Interviewer: What is the target, and where is the site?

Designer: It is the Agamous-like MADS-box protein AGL36-like from Trifolium, possibly just one domain. The site spans helical surfaces, strands and a short loop. All structures and binding outcomes here are computational estimates, and none has been measured.

Interviewer: The target sequence is: MAATNLDEKWRERRFKRILPKLLKDINALSAQCGVEACVITKGPRDTRPTIWASPAMTGKLLEANKEAEVDHLLREKKRLEDKSVKLKQLQELDEKLKEKKR

The starting nanobody, numbered sequentially, is: DVQLQESGGGSVQAGGSLTLSCTASGLDLLYNGLGWYRQAPGKERELIATINYFGSPYYKDSVQGRFIITRDNTGDNTKSTVTLQMNRLKPEDTAVYYCNTLDYRYFRQTWGQGTRVTVSS

Co-folded model of the target and the binder:
């Protein structure tokens, strides 16, 4: 178990070095090829997943954020922050926002 | 603590140009989009432009080609300065412009105080 703790520190250092390089390449893919991308990661010592989004995906998240839907999404986000399945449900709420504009 | 310092704005005649600036600190630069919203009286606040850590922008269609957003991160990675160059301004661009951050991890937004831009015909 002591070796496992040292392995986690090593993995965390590698994760922190590699992730920005990966995101830079995915950003270039989006910018050059018009690809929309969302990257979801949970690092070795993270307690919850994190999101990075390409510019077009970022714009969609921001455009979906109307005041009435912002309040609804913030309440839903708060309820889900203490749950282990938060990321999938955030994507579903994003899709509902696009539908609700109809 | 997220801190935003806004500058720029003012009055200009139609066809003119203005530059807005915003310096952001106290945030994780990699995970934050920075940009501007605007709000005219009696209207909904609308997103104008954003730019990510790598300098890739997003523009609302109504300002595409007229507005240019750029982002400069300090070498120590503690601050970002974003600049919105607004060209060929029209009276319908008259609004209060708000510097905005979005932390993608928490969907948390932080807003500047707002800067009035007036475009007269």
């Amino acid at each position: 178990m002591a070796a496992t703790n040292l392995d986690e520190k090593w993995r965390e250092r590698r994760f922190k070095r590699i992730l920005p390089k990966l995101l830079k390449d995915i950003n270039a893919l989006s910018a050059q090829c018009g690809v929309e991308a969302c990257v979801i990661t949970k690092g070795p010592r993270d307690t919850r997943p994190t999101i990075w989004a390409s510019p077009a995906m970022t714009g969609k998240l921001l455009e979906a954020n109307k005041e009435a839907e912002v309040d609804h999404l913030l309440r839903e986000k708060k309820r889900l922050e203490d749950k282990s399945v938060k990321l999938k449900q955030l994507q579903e709420l994003d899709e509902k926002l696009k539908e609700k504009k109809r | 603590d997220v801190q935003l310092q806004e500058s720029g704005g003012g009055s200009v005649q139609a066809g003119g140009s203005l530059t807005l600036s915003c310096t952001a600190s106290g945030l994780d630069l990699l995970y934050n989009g920075l940009g501007w919203y605007r709000q005219a009286p009696g209207k909904e606040r609308e997103l104008i432009a954003t730019i990510n850590y790598f300098g890739s922008p997003y523009y609302k269609d109504s300002v595409q080609g007229r507005f240019i957003i750029t982002r400069d991160n300090t070498g120590d990675n503690t601050k970002s300065t974003v600049t919105l160059q607004m060209n060929r301004l029209k009276p319908e661009d008259t609004a209060v412009y708000y510097c905005n951050t979005l932390d993608y991890r928490y969907f948390r937004q932080t807003w500047g105080q707002g800067t009035r831009v007036t475009v007269s015909s």

How do they meet?

Designer: CDR1 and CDR2 lie against the target's helices, while CDR3 reaches its strands and loop too. Mutated residues are always the binder's, and the residues they touch are the target's. Each design is compared with the parent sequence, the best so far.

Interviewer: In CDR2, Y58 rests on P55 and G59 and hydrogen-bonds to E63. In CDR3, Y106 touches R48. Does Y58->S + Y106->R improve recognition?

Designer: No, predicted recognition is about the same, so the parent stays. S58 keeps only P55, and R106 finds no stable partner. Binder Y31 gains target T50, but the contacts don't clearly explain the tie.

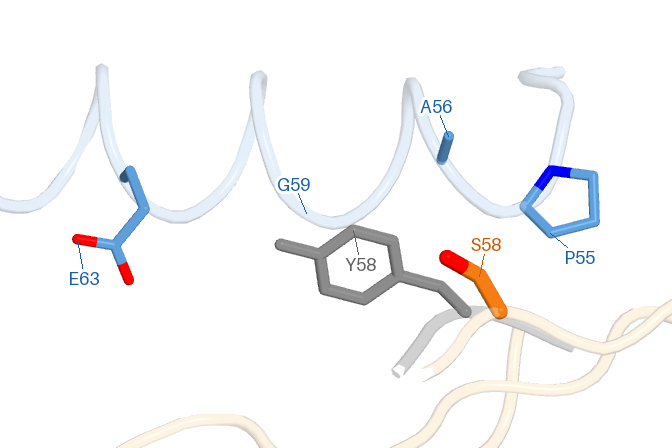
Y58->S near P55, G59 and E63, with the old side chain gray, the new orange and target residues blue. These views use one predicted model apiece and draw its polar contacts as dashes; only those that persist from model to model count as bonds in the text.

Interviewer: Y31 in CDR1 grazes L19, T50 and I51. In CDR3, R105 touches target T50 and Y106 touches R48. Is binding enhanced by Y31->L + R105->V + Y106->E?

Designer: Yes, it is predicted to be enhanced, and this becomes the parent sequence. L31 settles on T50, V105 covers P49, T50 and I51, and E106 forms a salt bridge with R48. Compact hydrophobic groups and complementary charge plausibly help, though no mutation is isolated.

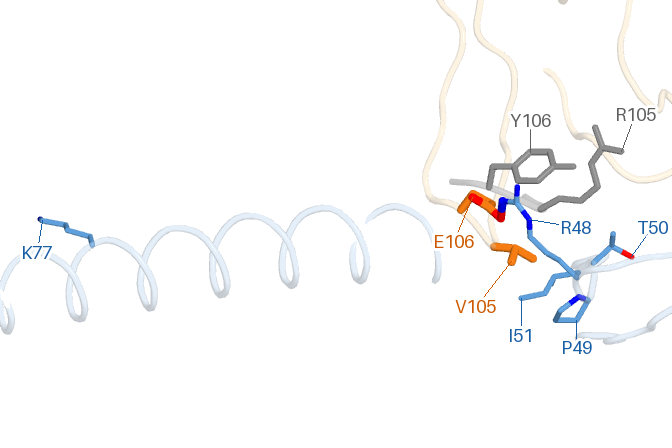
R105->V and Y106->E beside R48, P49, T50 and I51.

Interviewer: L31 touches target T50, and F54 in CDR2 lies across L23, K24, N27 and W52. What happens with L31->W + F54->I?

Designer: Predicted binding deteriorates sharply, with no reliable placement of the binder. Tryptophan may crowd the strand, or isoleucine may cover less helix than the flat ring.

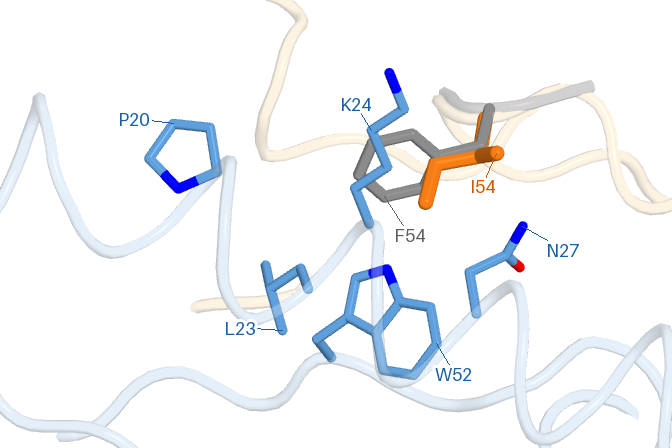
F54->I overlaid on the parent's pose near L23, K24, N27 and W52.

Interviewer: L30 in CDR1 contacts L19, P20 and L23. Does changing it with those same two positions, as L30->F + L31->A + F54->L, improve recognition?

Designer: No, predicted recognition is far worse, and the pose is uncertain. All three stay hydrophobic, which suggests shape matters here too.

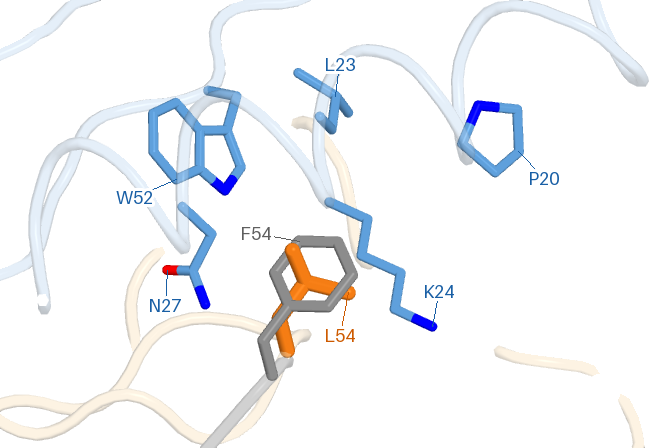
F54->L beside P20, L23, K24, N27 and W52.

Interviewer: Y104 in CDR3 leans on I51, T58 and L61 and hydrogen-bonds to T58. Is binding enhanced by F54->L + Y104->S?

Designer: No, it is greatly diminished in the prediction, with no trustworthy pose. Losing two rings probably strips packing from separate patches.

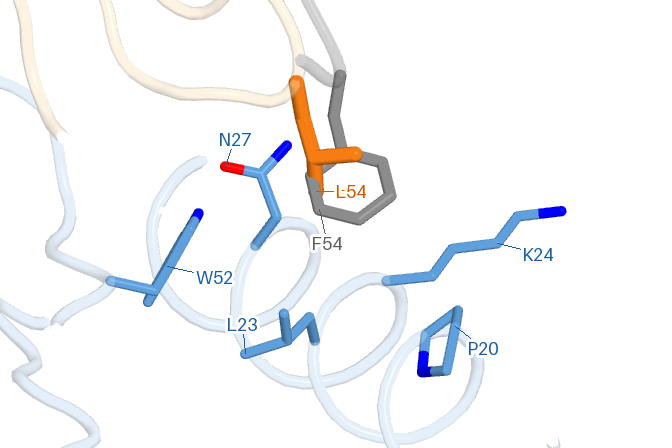
F54->L with target L23, K24, N27 and W52.

Interviewer: In CDR3, L102 contacts L62 and Q109 only brushes it. What happens with F54->M + L102->I + Q109->Y?

Designer: Modelled binding falls steeply and the binder shifts. I102 keeps L62, but M54 misses W52, Y109 has no lasting contact, and binder L30 leaves P20 and L23. Flexible methionine may position the binder less well than a ring.

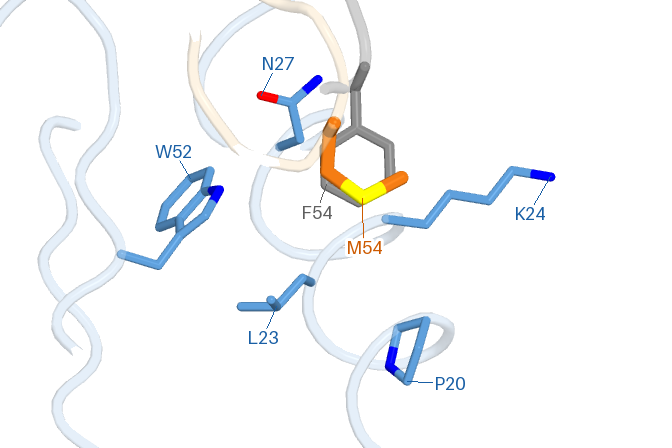
F54->M near L23, K24, N27 and W52.

Interviewer: Y58 now covers P55, A56 and G59, and V105 covers P49, T50 and I51. Does Y58->H + V105->R improve recognition?

Designer: No, predicted recognition worsens. H58 loses G59, R105 keeps only T50, and binder E106 stops packing against R48. Arginine may suit this largely nonpolar patch less well than valine.

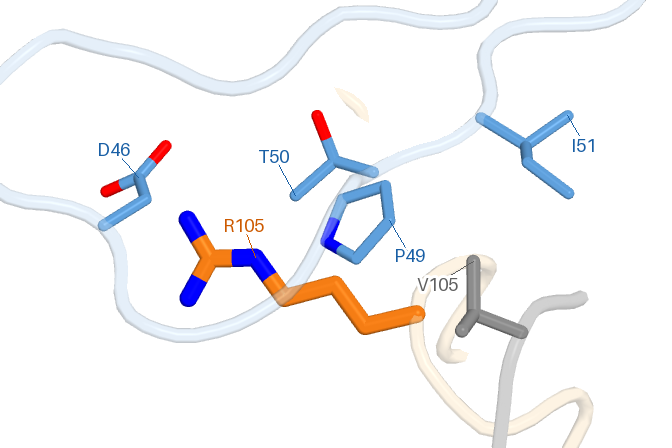
V105->R beside target D46, P49, T50 and I51.

Interviewer: Taking those two positions with L31, which touches target T50, is binding enhanced by L31->A + Y58->V + V105->R?

Designer: No, the model has it diminished. A31 and R105 scarcely reach the strand, V58 holds only P55, and E106 again loses its packing on R48. Thinner coverage is a likely cause.

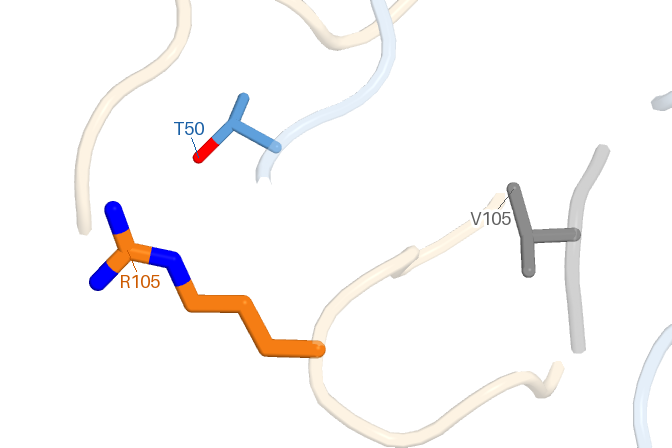
V105->R near target T50, with the parent overlaid on the new pose.

Interviewer: S56 in CDR2 hydrogen-bonds to N27 and touches P55. What happens when it changes alongside L31 and Y58, in L31->E + S56->Y + Y58->N?

Designer: Binding is expected to deteriorate badly, and no dependable pose emerges. Glutamate brings charge to a mostly hydrophobic patch, and tyrosine may not fit serine's space.

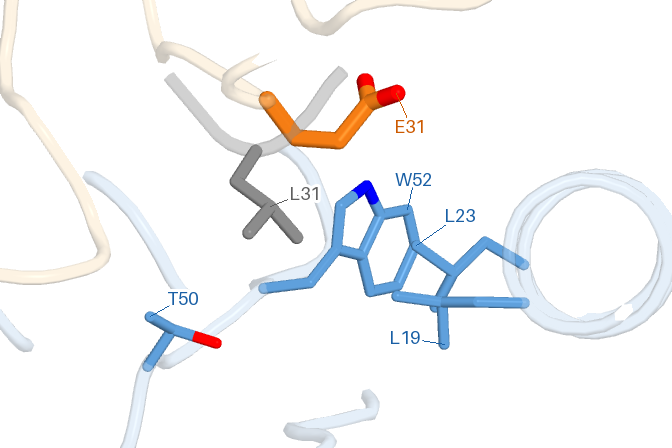
L31->E overlaid on the parent's pose near target L19, L23, T50 and W52.

Interviewer: The binder's own T50, in CDR2, touches T58, and its P57 grazes P55. Does T50->N + S56->P + P57->E improve recognition?

Designer: No, computed recognition is much worse, with the placement unresolved. Proline removes the hydroxyl available to N27, and relocating a proline may reshape the loop.

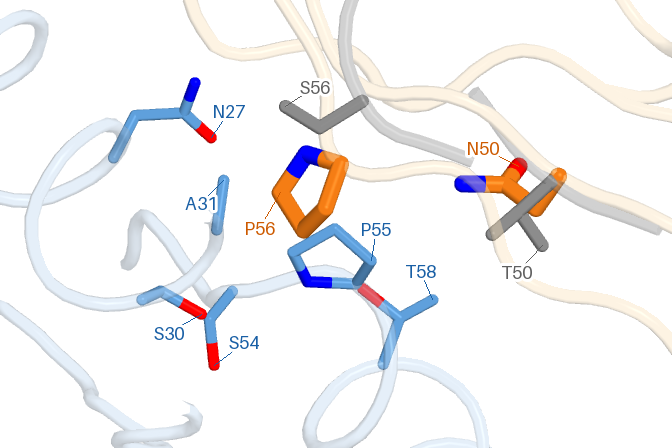
S56->P and T50->N overlaid on the parent's pose near N27, P55 and T58.

Interviewer: N52 in CDR2 also hydrogen-bonds to N27, while binder T50 and Y104 both touch T58. Is binding enhanced by T50->V + N52->D + Y104->Q?

Designer: No, predicted binding drops heavily, without a credible pose. Aspartate cannot donate a hydrogen bond as asparagine does, and glutamine lacks tyrosine's broad face. Either could matter.

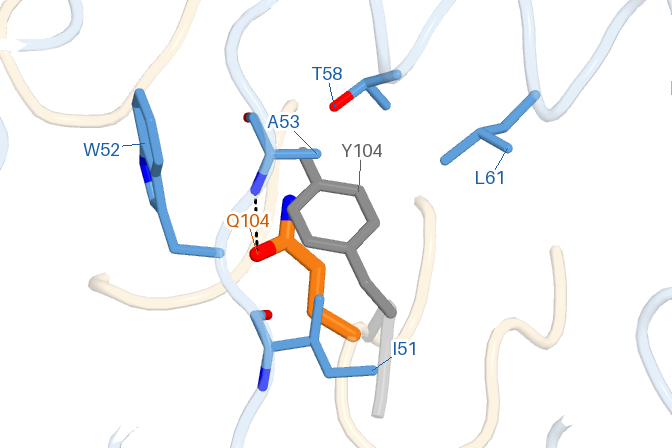
Y104->Q beside I51, W52, T58 and L61.

Interviewer: F107 in CDR3 now contacts N65, while F54 and S56 both meet N27. What happens with F54->L + S56->G + F107->Y?

Designer: Predicted binding deteriorates greatly as the pose moves. L54 loses K24, G56 loses the N27 bond, and Y107 touches A68. Binder N52 also trades N27 for the A53 backbone, so CDR2 seems to slip along the site.

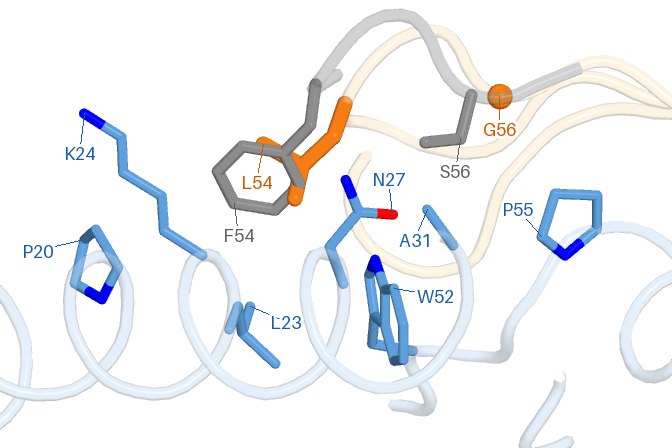
F54->L and S56->G near L23, K24, N27 and P55.

Interviewer: N52 bonds to N27, F54 spans the helix and W52, and P57 skims P55. Does N52->M + F54->V + P57->W improve recognition?

Designer: No, it is predicted to be far worse, with no convincing placement. Removing the amide and the ring together probably weakens the hold around N27.

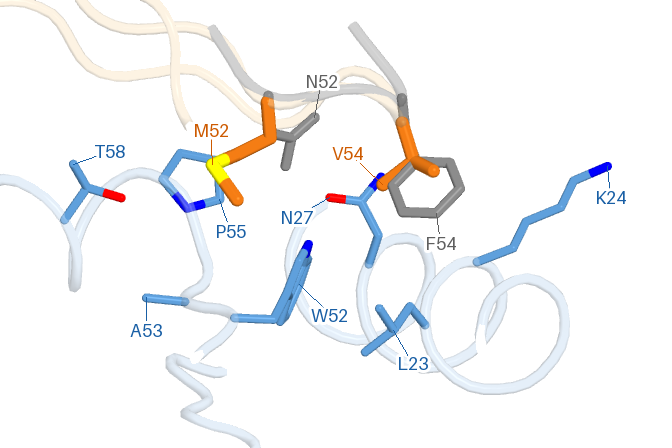
F54->V and N52->M overlaid on the parent's pose near L23, N27 and W52.

Interviewer: Returning to the rings over L23 and I51, is binding enhanced by F54->I + Y104->V?

Designer: No, modelled binding is severely diminished and the pose doubtful. Short branched side chains apparently cannot stand in for both rings, although their separate effects are unknown.

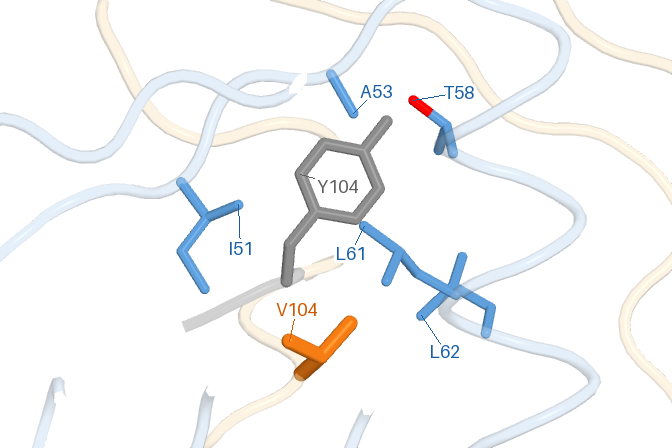
Y104->V beside I51, T58, L61 and L62.

Interviewer: Again starting from L31 on target T50 and F54 on the helix, what happens with L31->Y + F54->Y?

Designer: Predicted binding deteriorates. Y54 keeps the ring's contacts and adds a hydrogen bond to the P20 backbone, Y31 touches L19 and T50, and binder E106 loses its packing on R48. Those contacts don't readily explain the decline, though it is milder than with nonaromatic replacements at 54.

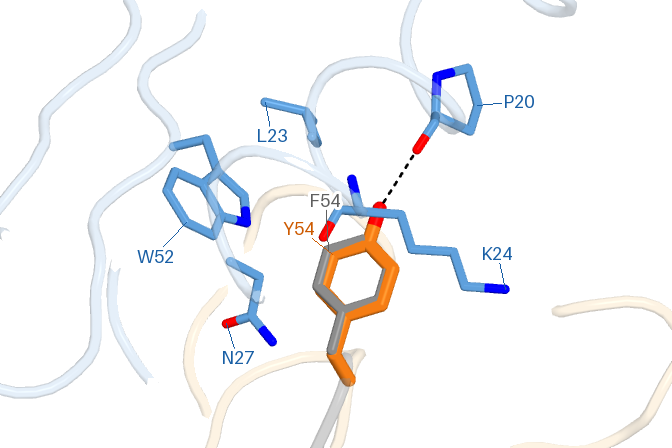
F54->Y beside P20, L23, K24, N27 and W52.

Interviewer: In CDR3, L102 touches L62 and F107 touches N65. Does L102->F + F107->W improve recognition?

Designer: Yes, predicted recognition improves greatly, making this the parent sequence. F102 covers T58 and L62. W107 packs against I51, A53, T58, L61 and L62, hydrogen-bonds to the I51 backbone, and bonds to N65 through its own backbone. Binder Y104 also pairs backbones with I51, while L31, F54 and S56 each shed a contact. The larger rings probably fill the space between strand and helix, with tryptophan's NH supplying a donor that phenylalanine lacks, but the two mutations share the credit.

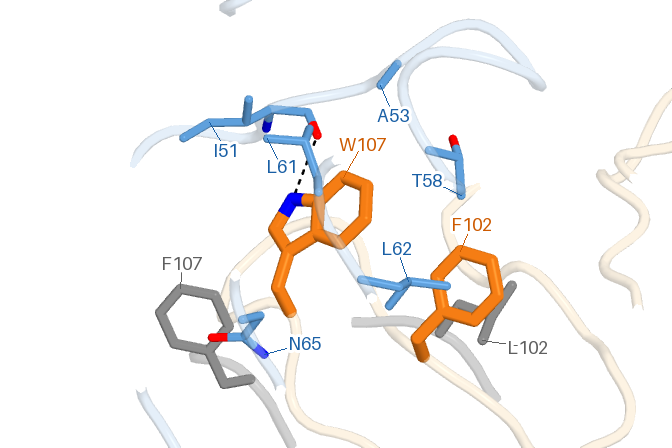
F107->W and L102->F among I51, A53, T58, L61, L62 and N65.

Interviewer: Which design is best overall?

Designer: That one, carrying Y31->L + L102->F + R105->V + Y106->E + F107->W. Its interface is confidently modelled, and its predicted binding is far better than at the start.

Its sequence is: DVQLQESGGGSVQAGGSLTLSCTASGLDLLLNGLGWYRQAPGKERELIATINYFGSPYYKDSVQGRFIITRDNTGDNTKSTVTLQMNRLKPEDTAVYYCNTFDYVEWRQTWGQGTRVTVSS

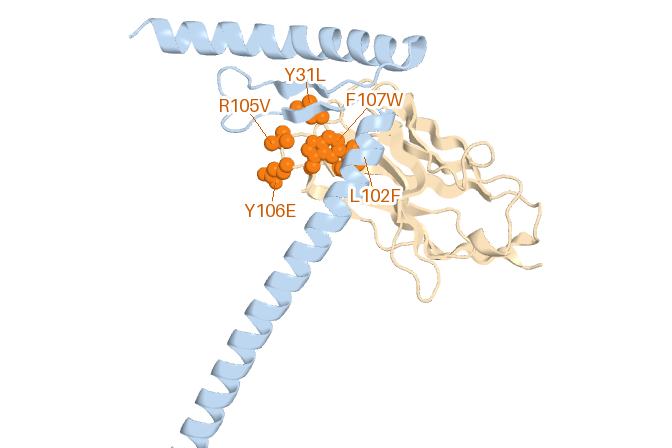
The final complex, with the target pale blue, the binder pale orange and mutated side chains as orange spheres.

Interviewer: What does this target want from a binder?

Designer: The predictions favor large CDR3 aromatics, F102, Y104 and W107, against the target's I51, W52, T58, L61 and L62, plus an acidic residue at 106 facing R48. On the other helix, they favor L30 and F54 over L23, with small polar N52 and S56 bonding to N27. L31 and V105 arrived with a gain but make no firm final contacts, and serine at 58 was tolerated in one combination.

They argue against replacing F54, removing the Y104 ring or disturbing the N27 partners. Every such design fares worse in prediction, though each includes other mutations, so these cautions are inferences.